# Recognition of a DUF1048 protein by a helical minibinder

The target is a DUF1048 domain-containing protein from Aeromicrobium marinum. Its binding site combines a largely hydrophobic N-terminal helix, a more polar helix with the loop that follows it, and a patch near the C-terminus.

Target sequence: MTMFLTRMLADKRRYRQYRAAVHELPESHRAAVTALERYFHTAGMISDGQVVLTMLDDLLDLFRSAAAAGSSVHDVVGDDPIEFAEAFLGNYDEGRWIVKERTRLLAAIRAAT

The starting binder has 68 residues and meets the site mainly through its first helix, with support from the second and third.

Starting sequence: PPHLTDRDKYHLLYGFFYPFPDDAAAERFFRVLLRAFGGDLAAARAWVREHFADGPNRRRLERIFRRQ

The predicted pose of the binder on its target:
């Protein structure tokens, strides 16, 4: 049994709490968070459970605050949802293994030129 | 020393927290989990039974285990 699996088990309760809070959002905000979560799971390339949970909690807080203020999904996301999502992901690079690979590529190309 | 790559950890996190989008995702989770248990199929299956709630992901994984 690896330490990684043990940490994943410990994180399960935190994820359930996140999911319950998402279900309490207004329908439009819940749909947006659900769509963004899907994007982040698929495109985020995150290999750290604590980073995933912190990112999801931050996403929830953003939309919960917007709903409380009467702000629309568009007010939060803007005209370019991909740009919003990528900018949001940029705050969690420490958990994204693709960032390590990008750094390696940049270094290798610079050394070759 | 851990034998899990970043890609392996990503596949485990995806399946443990988020619904598998397809059977290929469940297969990737299964292969990583089995490797984490050193190829011990029974131990990996017992872990799934203990730690996955009843639901679509657990059912997909059980189908894979049954075909082994």
């Amino acid at each position: 049994m690896t330490m990684f699996l043990t940490r994943m088990l410990a994180d399960k309760r935190r994820y359930r709490q996140y999911r319950a809070a998402v279900h309490e959002l207004p329908e439009s905000h819940r749909a947006a968070v659900t769509a963004l979560e899907r994007y982040f799971h698929t495109a985020g390339m995150i290999s750290d459970g604590q980073v995933v949970l912190t990112m999801l909690d931050d996403l929830l807080d953003l939309f919960r605050s917007a709903a409380a203020a009467g702000s629309s999904v568009h007010d939060v996301v803007g005209d370019d949802p991909i740009e919003f999502a990528e900018a949001f992901l940029g705050n969690y690079d420490e958990g994204r293994w693709i960032v390590k690979e990008r750094t390696r590529l940049l270094a290798a190309i610079r050394a070759a030129t | 020393p851990p034998h899990l790559t970043d890609r392996d950890k990503y596949h485990l996190l995806y399946g443990f927290f988020y619904p598998f989008p397809d059977d290929a995702a469940a297969e990737r989770f299964f292969r990583v989990l089995l490797r984490a248990f050193g190829g011990d199929l029974a131990a990996a299956r017992a872990w799934v039974r203990e730690h996955f709630a009843d639901g679509p992901n657990r059912r997909r994984l059980e189908r894979i285990f049954r075909r082994q």

Every complex described here is a model, and every outcome is predicted from such models rather than measured. Each round makes substitutions in the reference, the best design so far, and is judged against it.

## Round 1

Alanine replaces binder Arg7 and Leu33, and phenylalanine replaces Trp47. Arg7 grazes target Trp97, Leu33 rests on target Leu5, and Trp47 covers target Met1, Leu5 and Leu9.

The variant ranks far lower and is dropped. It has no reliable placement on the target. Thinner hydrophobic cover around target Leu5 may be responsible, though no substitution is tested alone.

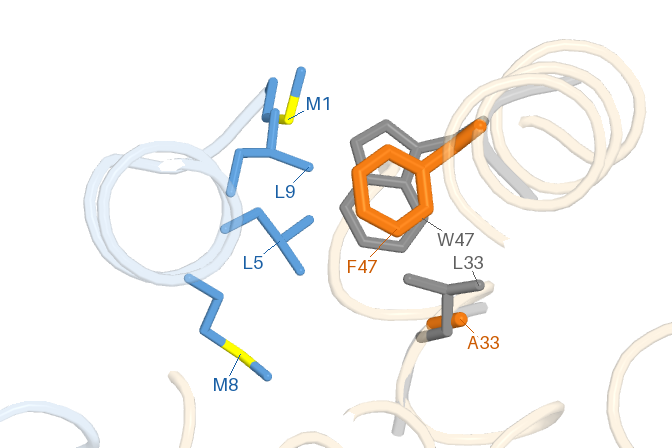
Phenylalanine in place of Trp47 and alanine in place of Leu33 near target Met1, Leu5 and Leu9, with old side chains gray, new ones orange and target residues blue. In every panel, a dashed line is a polar contact in that particular model; the description keeps to bonds found in a majority of the models.

## Round 2

Valine takes the place of both Lys9 and Phe17 in the binder. Lys9 lies against target Phe4 and Ser47. Phe17 touches target Asp11 and Tyr15, with a backbone hydrogen bond to the latter.

This pair ranks far below the reference, and no dependable complex emerges. Short, β-branched valines may both lose reach and unsettle the first helix.

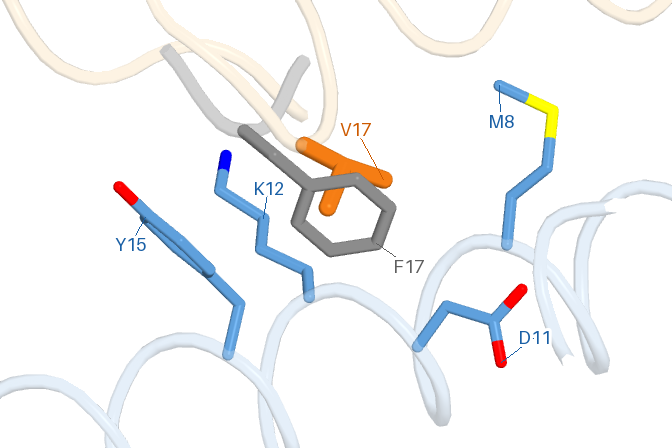
Valine in place of Phe17, beside target Asp11, Lys12 and Tyr15.

## Round 3

The binder receives proline in place of Lys9, glycine in place of Phe16 and phenylalanine in place of Tyr18. Lys9 contacts target Phe4 and Ser47; Phe16, target Met8, Leu9 and Lys12; and Tyr18, target Glu37, Arg38 and His41.

The design ranks far lower, with its binding mode unresolved. Proline and glycine both disfavor helices, so damage to the first helix is a plausible cause.

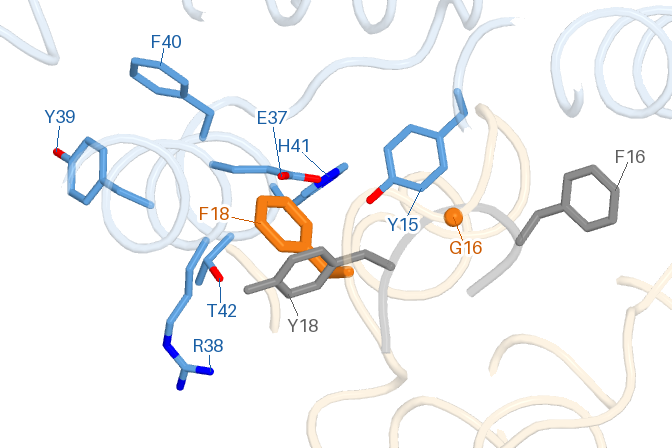
Phenylalanine in place of Tyr18 and glycine in place of Phe16, overlaid on the earlier pose near target Tyr15, Glu37 and His41.

## Round 4

Leucine replaces binder Phe17, which sits at the end of the first helix against target Asp11 and Tyr15.

The variant ranks higher and becomes the reference. Leu17 lies against target Lys12 and Tyr15, without the earlier backbone hydrogen bond. A smaller, helix-friendly hydrophobic residue probably fits here more easily than a rigid ring.

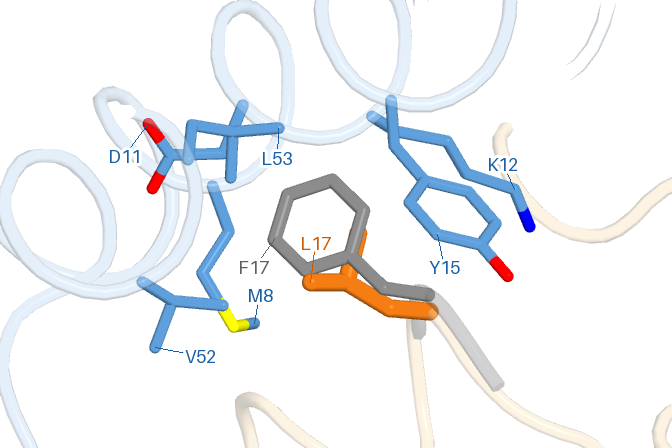
Leucine in place of Phe17, near target Asp11, Lys12 and Tyr15.

## Round 5

Tyrosine replaces binder Leu13, and phenylalanine replaces Tyr14 and Tyr18. Leu13 nestles among target Met8, Gly49 and Val52, and Tyr14 meets target His41 and Val52. Tyr18 hydrogen-bonds to target Glu37 and touches Arg38 and His41 nearby.

The combination ranks far lower and cannot be placed with confidence. Crowding at position 13 could explain this, as could the loss of the Tyr18 hydroxyl.

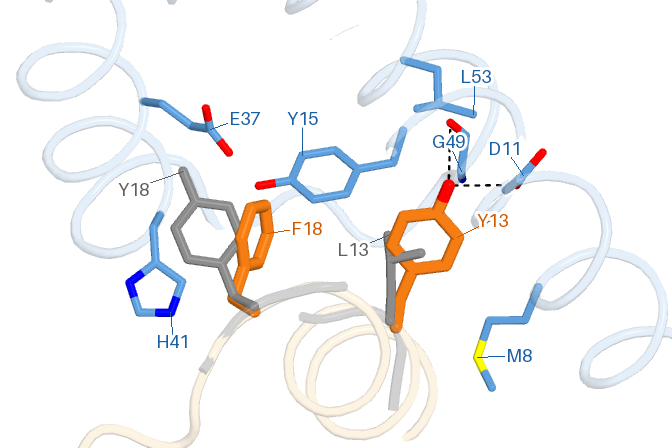
Tyrosine in place of Leu13 and phenylalanine in place of Tyr18, with target Met8, Glu37, His41 and Gly49.

## Round 6

Histidine stands in for binder Phe37, which touches target Met1 and Leu5. Alanine replaces Arg66, a fourth-helix residue with no lasting target contact.

The ranking is essentially unchanged, and the reference stays. His37 only brushes target Leu5, suggesting that the phenylalanine's packing is dispensable.

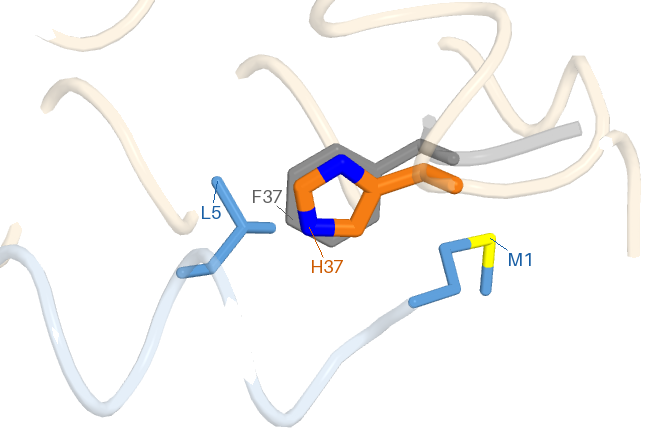
Histidine in place of Phe37, beside target Met1 and Leu5.

## Round 7

Proline replaces binder Leu4, a loop residue resting on target Phe4. Phenylalanine replaces Leu12, which touches target Phe4 and Met8.

The result ranks far lower. Pro4 disengages, while Phe12 keeps its partners and adds target Leu5. Binder Asp6 and Lys9 lose their packing against target Ser47. Either the lost loop contact or the bulkier ring may shift the first helix.

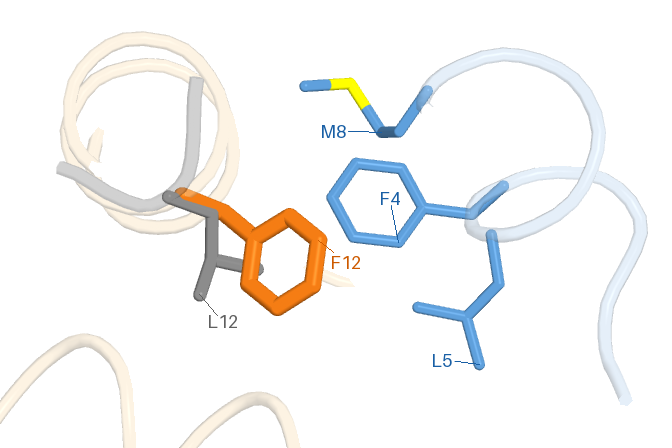
Phenylalanine in place of Leu12, against target Phe4, Leu5 and Met8.

## Round 8

The binder takes serine in place of Thr5, alanine in place of Val32 and histidine in place of Phe37. Of the old residues, only Phe37 steadily touches the target, at Met1 and Leu5.

This design ranks higher, and all three substitutions enter the reference. His37 skims target Leu5, against which binder Leu12 and Ala36 now settle. That repacking may help, but the credit cannot be assigned: His37 brings no gain in the pairing of round 6.

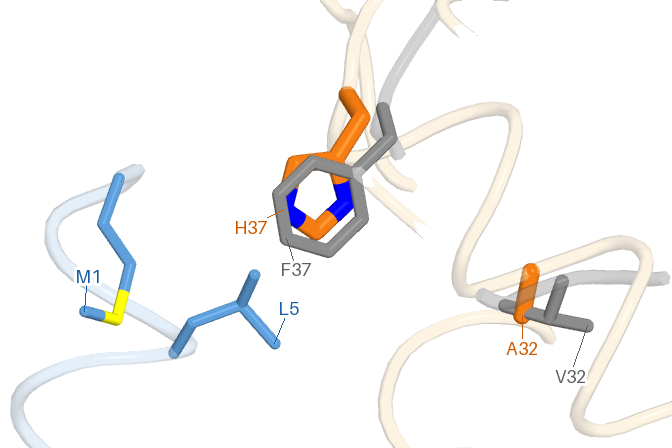
Histidine in place of Phe37 and alanine in place of Val32, with target Met1 and Leu5.

## Round 9

Alanine replaces binder Tyr14, methionine Leu17, and tyrosine Ala36. Tyr14 leans on target His41, Leu17 on target Lys12 and Tyr15, and Ala36 on target Leu5.

Together they rank far lower. Ala14 no longer reaches the target, and Met17 retains only target Tyr15. Tyr36 touches target Thr2 as well as Leu5, which apparently cannot offset the losses along the first helix.

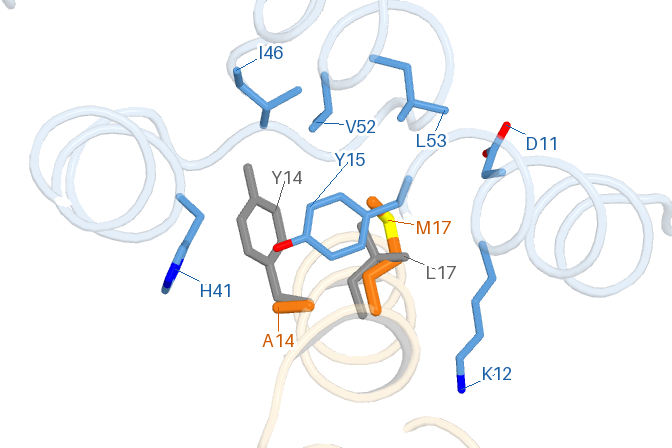
Methionine in place of Leu17 and alanine in place of Tyr14, near target Lys12, Tyr15 and His41.

## Round 10

Glutamine replaces binder Leu13, valine Tyr14, and histidine Tyr18. Leu13 meets target Gly49 and Val52, and both tyrosines meet target His41. Tyr18 also touches target Tyr15 and hydrogen-bonds to target Glu37.

The variant ranks far below the reference. Gln13 and Val14 make only glancing contacts, and His18 stays in touch but lacks the hydrogen bond. Looser packing at the center of the interface is the likely cost.

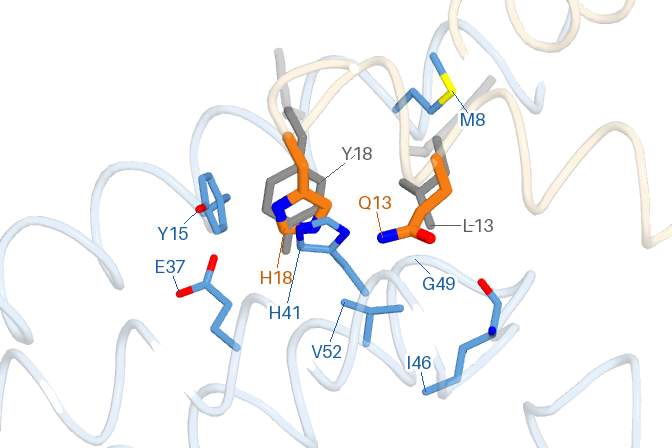
Glutamine in place of Leu13 and histidine in place of Tyr18, with target Glu37, His41, Gly49 and Val52.

## Round 11

Glutamate replaces Asp23 in the binder's second helix, and arginine replaces Glu50 in its third. Neither old residue holds a target contact.

The design ranks about level with the reference and is not kept. The new side chains also stay clear of the target, which probably explains the indifference.

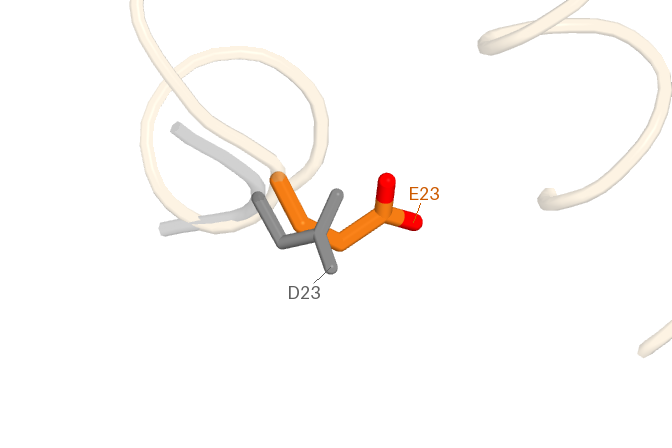
Glutamate in place of Asp23, with no target residue near enough to draw.

## Round 12

Phenylalanine replaces binder Pro2, alanine Lys9, and methionine Tyr18. Pro2 grazes target Thr2, and Lys9 rests on target Phe4. Tyr18 touches target Tyr15 and His41 and hydrogen-bonds to target Glu37.

This set ranks lower. Phe2 brushes target Met1, and Ala9 meets target Phe4 and Ser47. Met18 preserves the packing but not the hydrogen bond. That loss may contribute, along with reduced binder contact around target Met1 and Leu5.

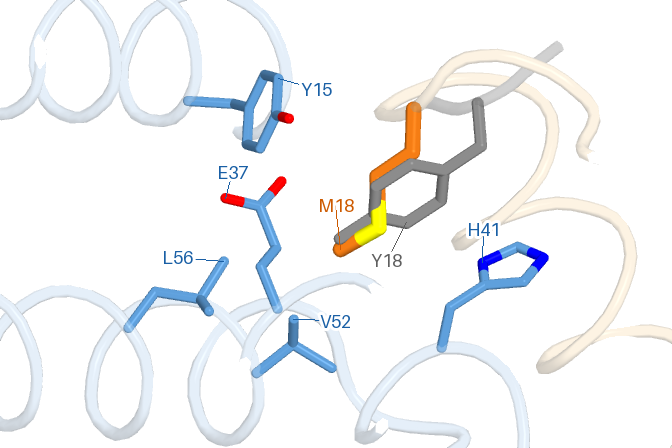
Methionine in place of Tyr18, near target Tyr15, Glu37 and His41.

## Round 13

The binder receives arginine in place of Lys9, glutamate in place of Tyr10 and aspartate in place of Leu17. Lys9 touches target Phe4, Tyr10 target Met45, and Leu17 target Lys12 and Tyr15.

The variant ranks far lower, and no trustworthy arrangement is found. Carboxylates are costly to bury where uncharged side chains packed, and Asp17 may also be repelled by target Asp11.

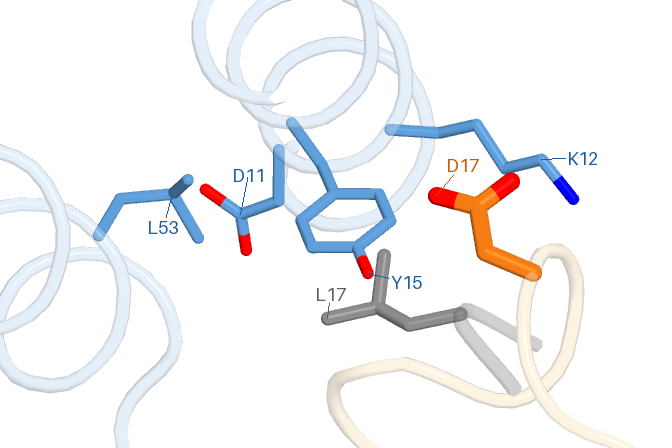
Aspartate in place of Leu17, overlaid on the earlier pose beside target Asp11, Lys12 and Tyr15.

## Round 14

Arginine replaces binder Tyr14, which lies against target His41. Lysine replaces Arg58, which has no persistent target contact.

The pair ranks higher and is carried into the reference. Arg14 still lies against target His41 and hydrogen-bonds to its backbone and to target Thr42. Binder Tyr10 gains a hydrogen bond to the Thr42 backbone, although binder Asp6 and Tyr18 lose hydrogen bonds. Since Lys58 remains off the interface, arginine's long reach and donor groups are the likelier cause, though not tested alone.

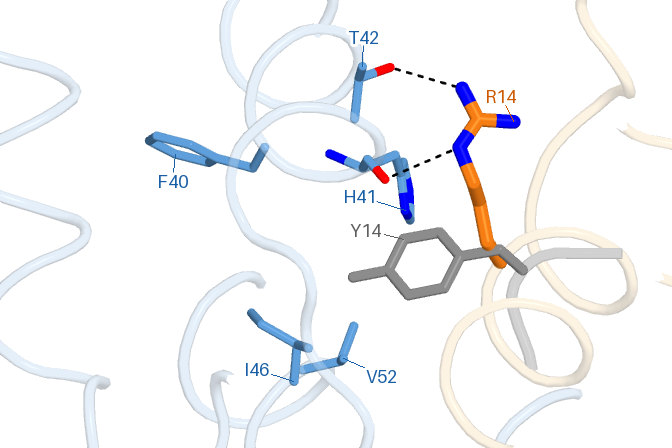
Arginine in place of Tyr14, beside target His41, Thr42 and Ile46.

## Round 15

Serine replaces binder Asp6, which touches target Trp97 and forms a salt bridge with target Lys100. Asparagine replaces Leu17, which contacts target Asp11, Lys12 and Tyr15.

The design ranks far lower. Ser6 keeps the tryptophan contact but loses the salt bridge, and Asn17 scarcely reaches target Tyr15. Both lost charge pairing and lost hydrophobic packing could matter.

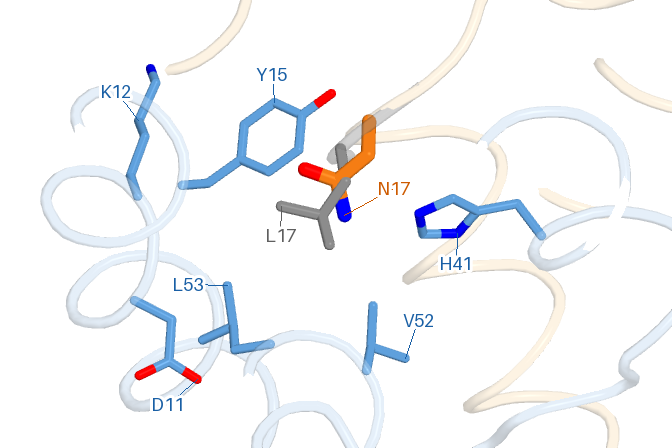
Asparagine in place of Leu17, near target Asp11, Lys12 and Tyr15.

## Round 16

Phenylalanine takes the place of binder Leu13 and Tyr18. Leu13 fits among target Met8, Asp48, Gly49 and Val52, while Tyr18 lies along target Arg38 and His41.

This variant ranks far beneath the reference. Phe13 trades target Met8 and Asp48 for Asp11, and Phe18 trades target Arg38 for Tyr15. Binder Tyr10 loses its hydrogen bond to the His41 backbone. A ring at position 13 may wedge the helix out of position, although the missing hydroxyl at 18 could also contribute.

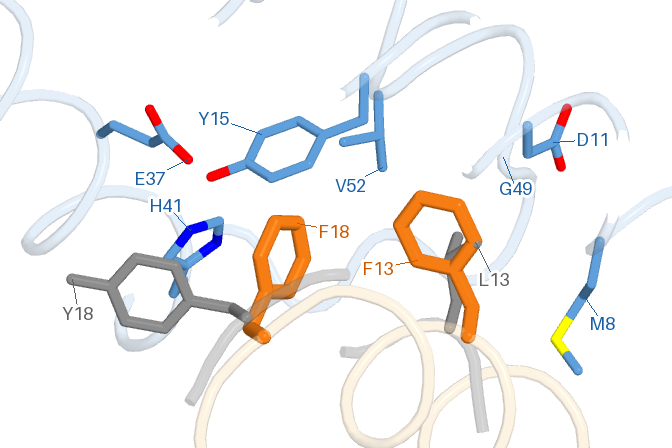
Phenylalanine in place of Leu13 and Tyr18, with target Met8, Asp11, Tyr15, His41 and Gly49.

## Round 17

Tryptophan replaces binder Arg7, which rests on target Trp97. Methionine replaces His51, which meets target Leu9 from the third helix.

The pair ranks far lower. Both new residues keep the same partners, and binder Asp6 even gains a hydrogen bond to target Ser47. The contacts do not explain this result.

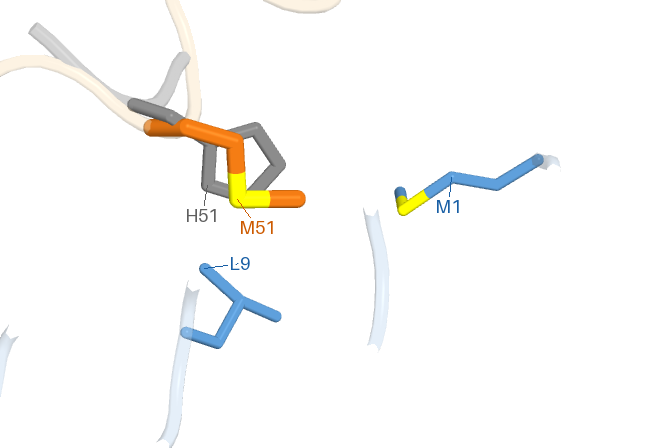
Methionine in place of His51, near target Met1 and Leu9.

## Round 18

Asparagine replaces binder Tyr18, which contacts target Arg38 and His41 from the loop after the first helix.

On its own, this substitution ranks far lower. Asn18 touches and hydrogen-bonds to target His41 but leaves Arg38, and binder Arg14 loses its bond to the His41 backbone. A small polar group seemingly cannot replace tyrosine's broad surface and reach.

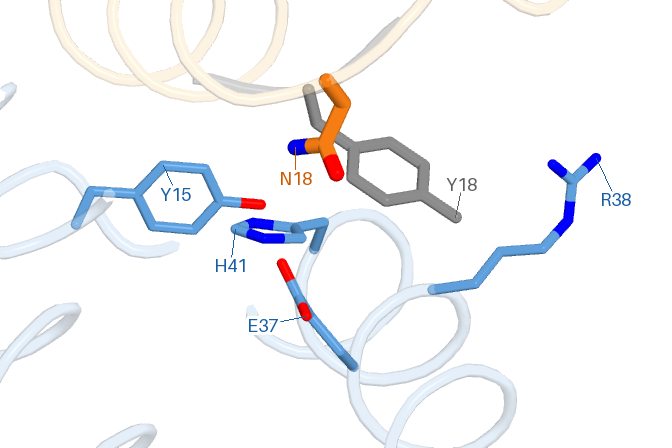
Asparagine in place of Tyr18, beside target Glu37, Arg38 and His41.

## What the target wants from a binder

The best design is the reference from round 14, which ranks far higher than the start and has a confidently predicted interface. It carries Ser5, Arg14, Leu17, Ala32, His37 and Lys58.

Final sequence: PPHLSDRDKYHLLRGFLYPFPDDAAAERFFRALLRAHGGDLAAARAWVREHFADGPNKRRLERIFRRQ

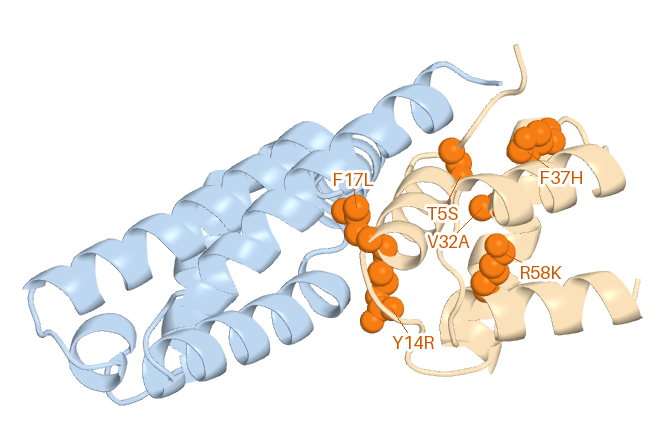
The final complex, with the target pale blue, the binder pale orange and side chains that differ from the start as orange spheres.

The predictions favor an intact first helix with closely fitted hydrophobic side chains. Binder Leu13 sits against target Met8, Gly49 and Val52, while leucine outranks phenylalanine at position 17, beside target Lys12 and Tyr15. Binder Leu4, Leu12, Phe16, Leu33, Ala36, Trp47 and His51 cover the target's hydrophobic strip of Phe4, Leu5, Met8 and Leu9.

Around target His41 and Thr42, the models favor large side chains that combine packing with polar ends: tyrosine at binder positions 10 and 18, and probably arginine at 14. An acidic residue at position 6 pairs with target Lys100.

The predictions disfavor shrinking binder Tyr18 to asparagine. Less certainly, because these changes come in combinations, they disfavor helix breakers in the first helix, aromatic or polar residues at 13, small residues at 14 and short polar ones at 17. Binder positions 23, 37, 50 and 66 appear tolerant of the substitutions tried.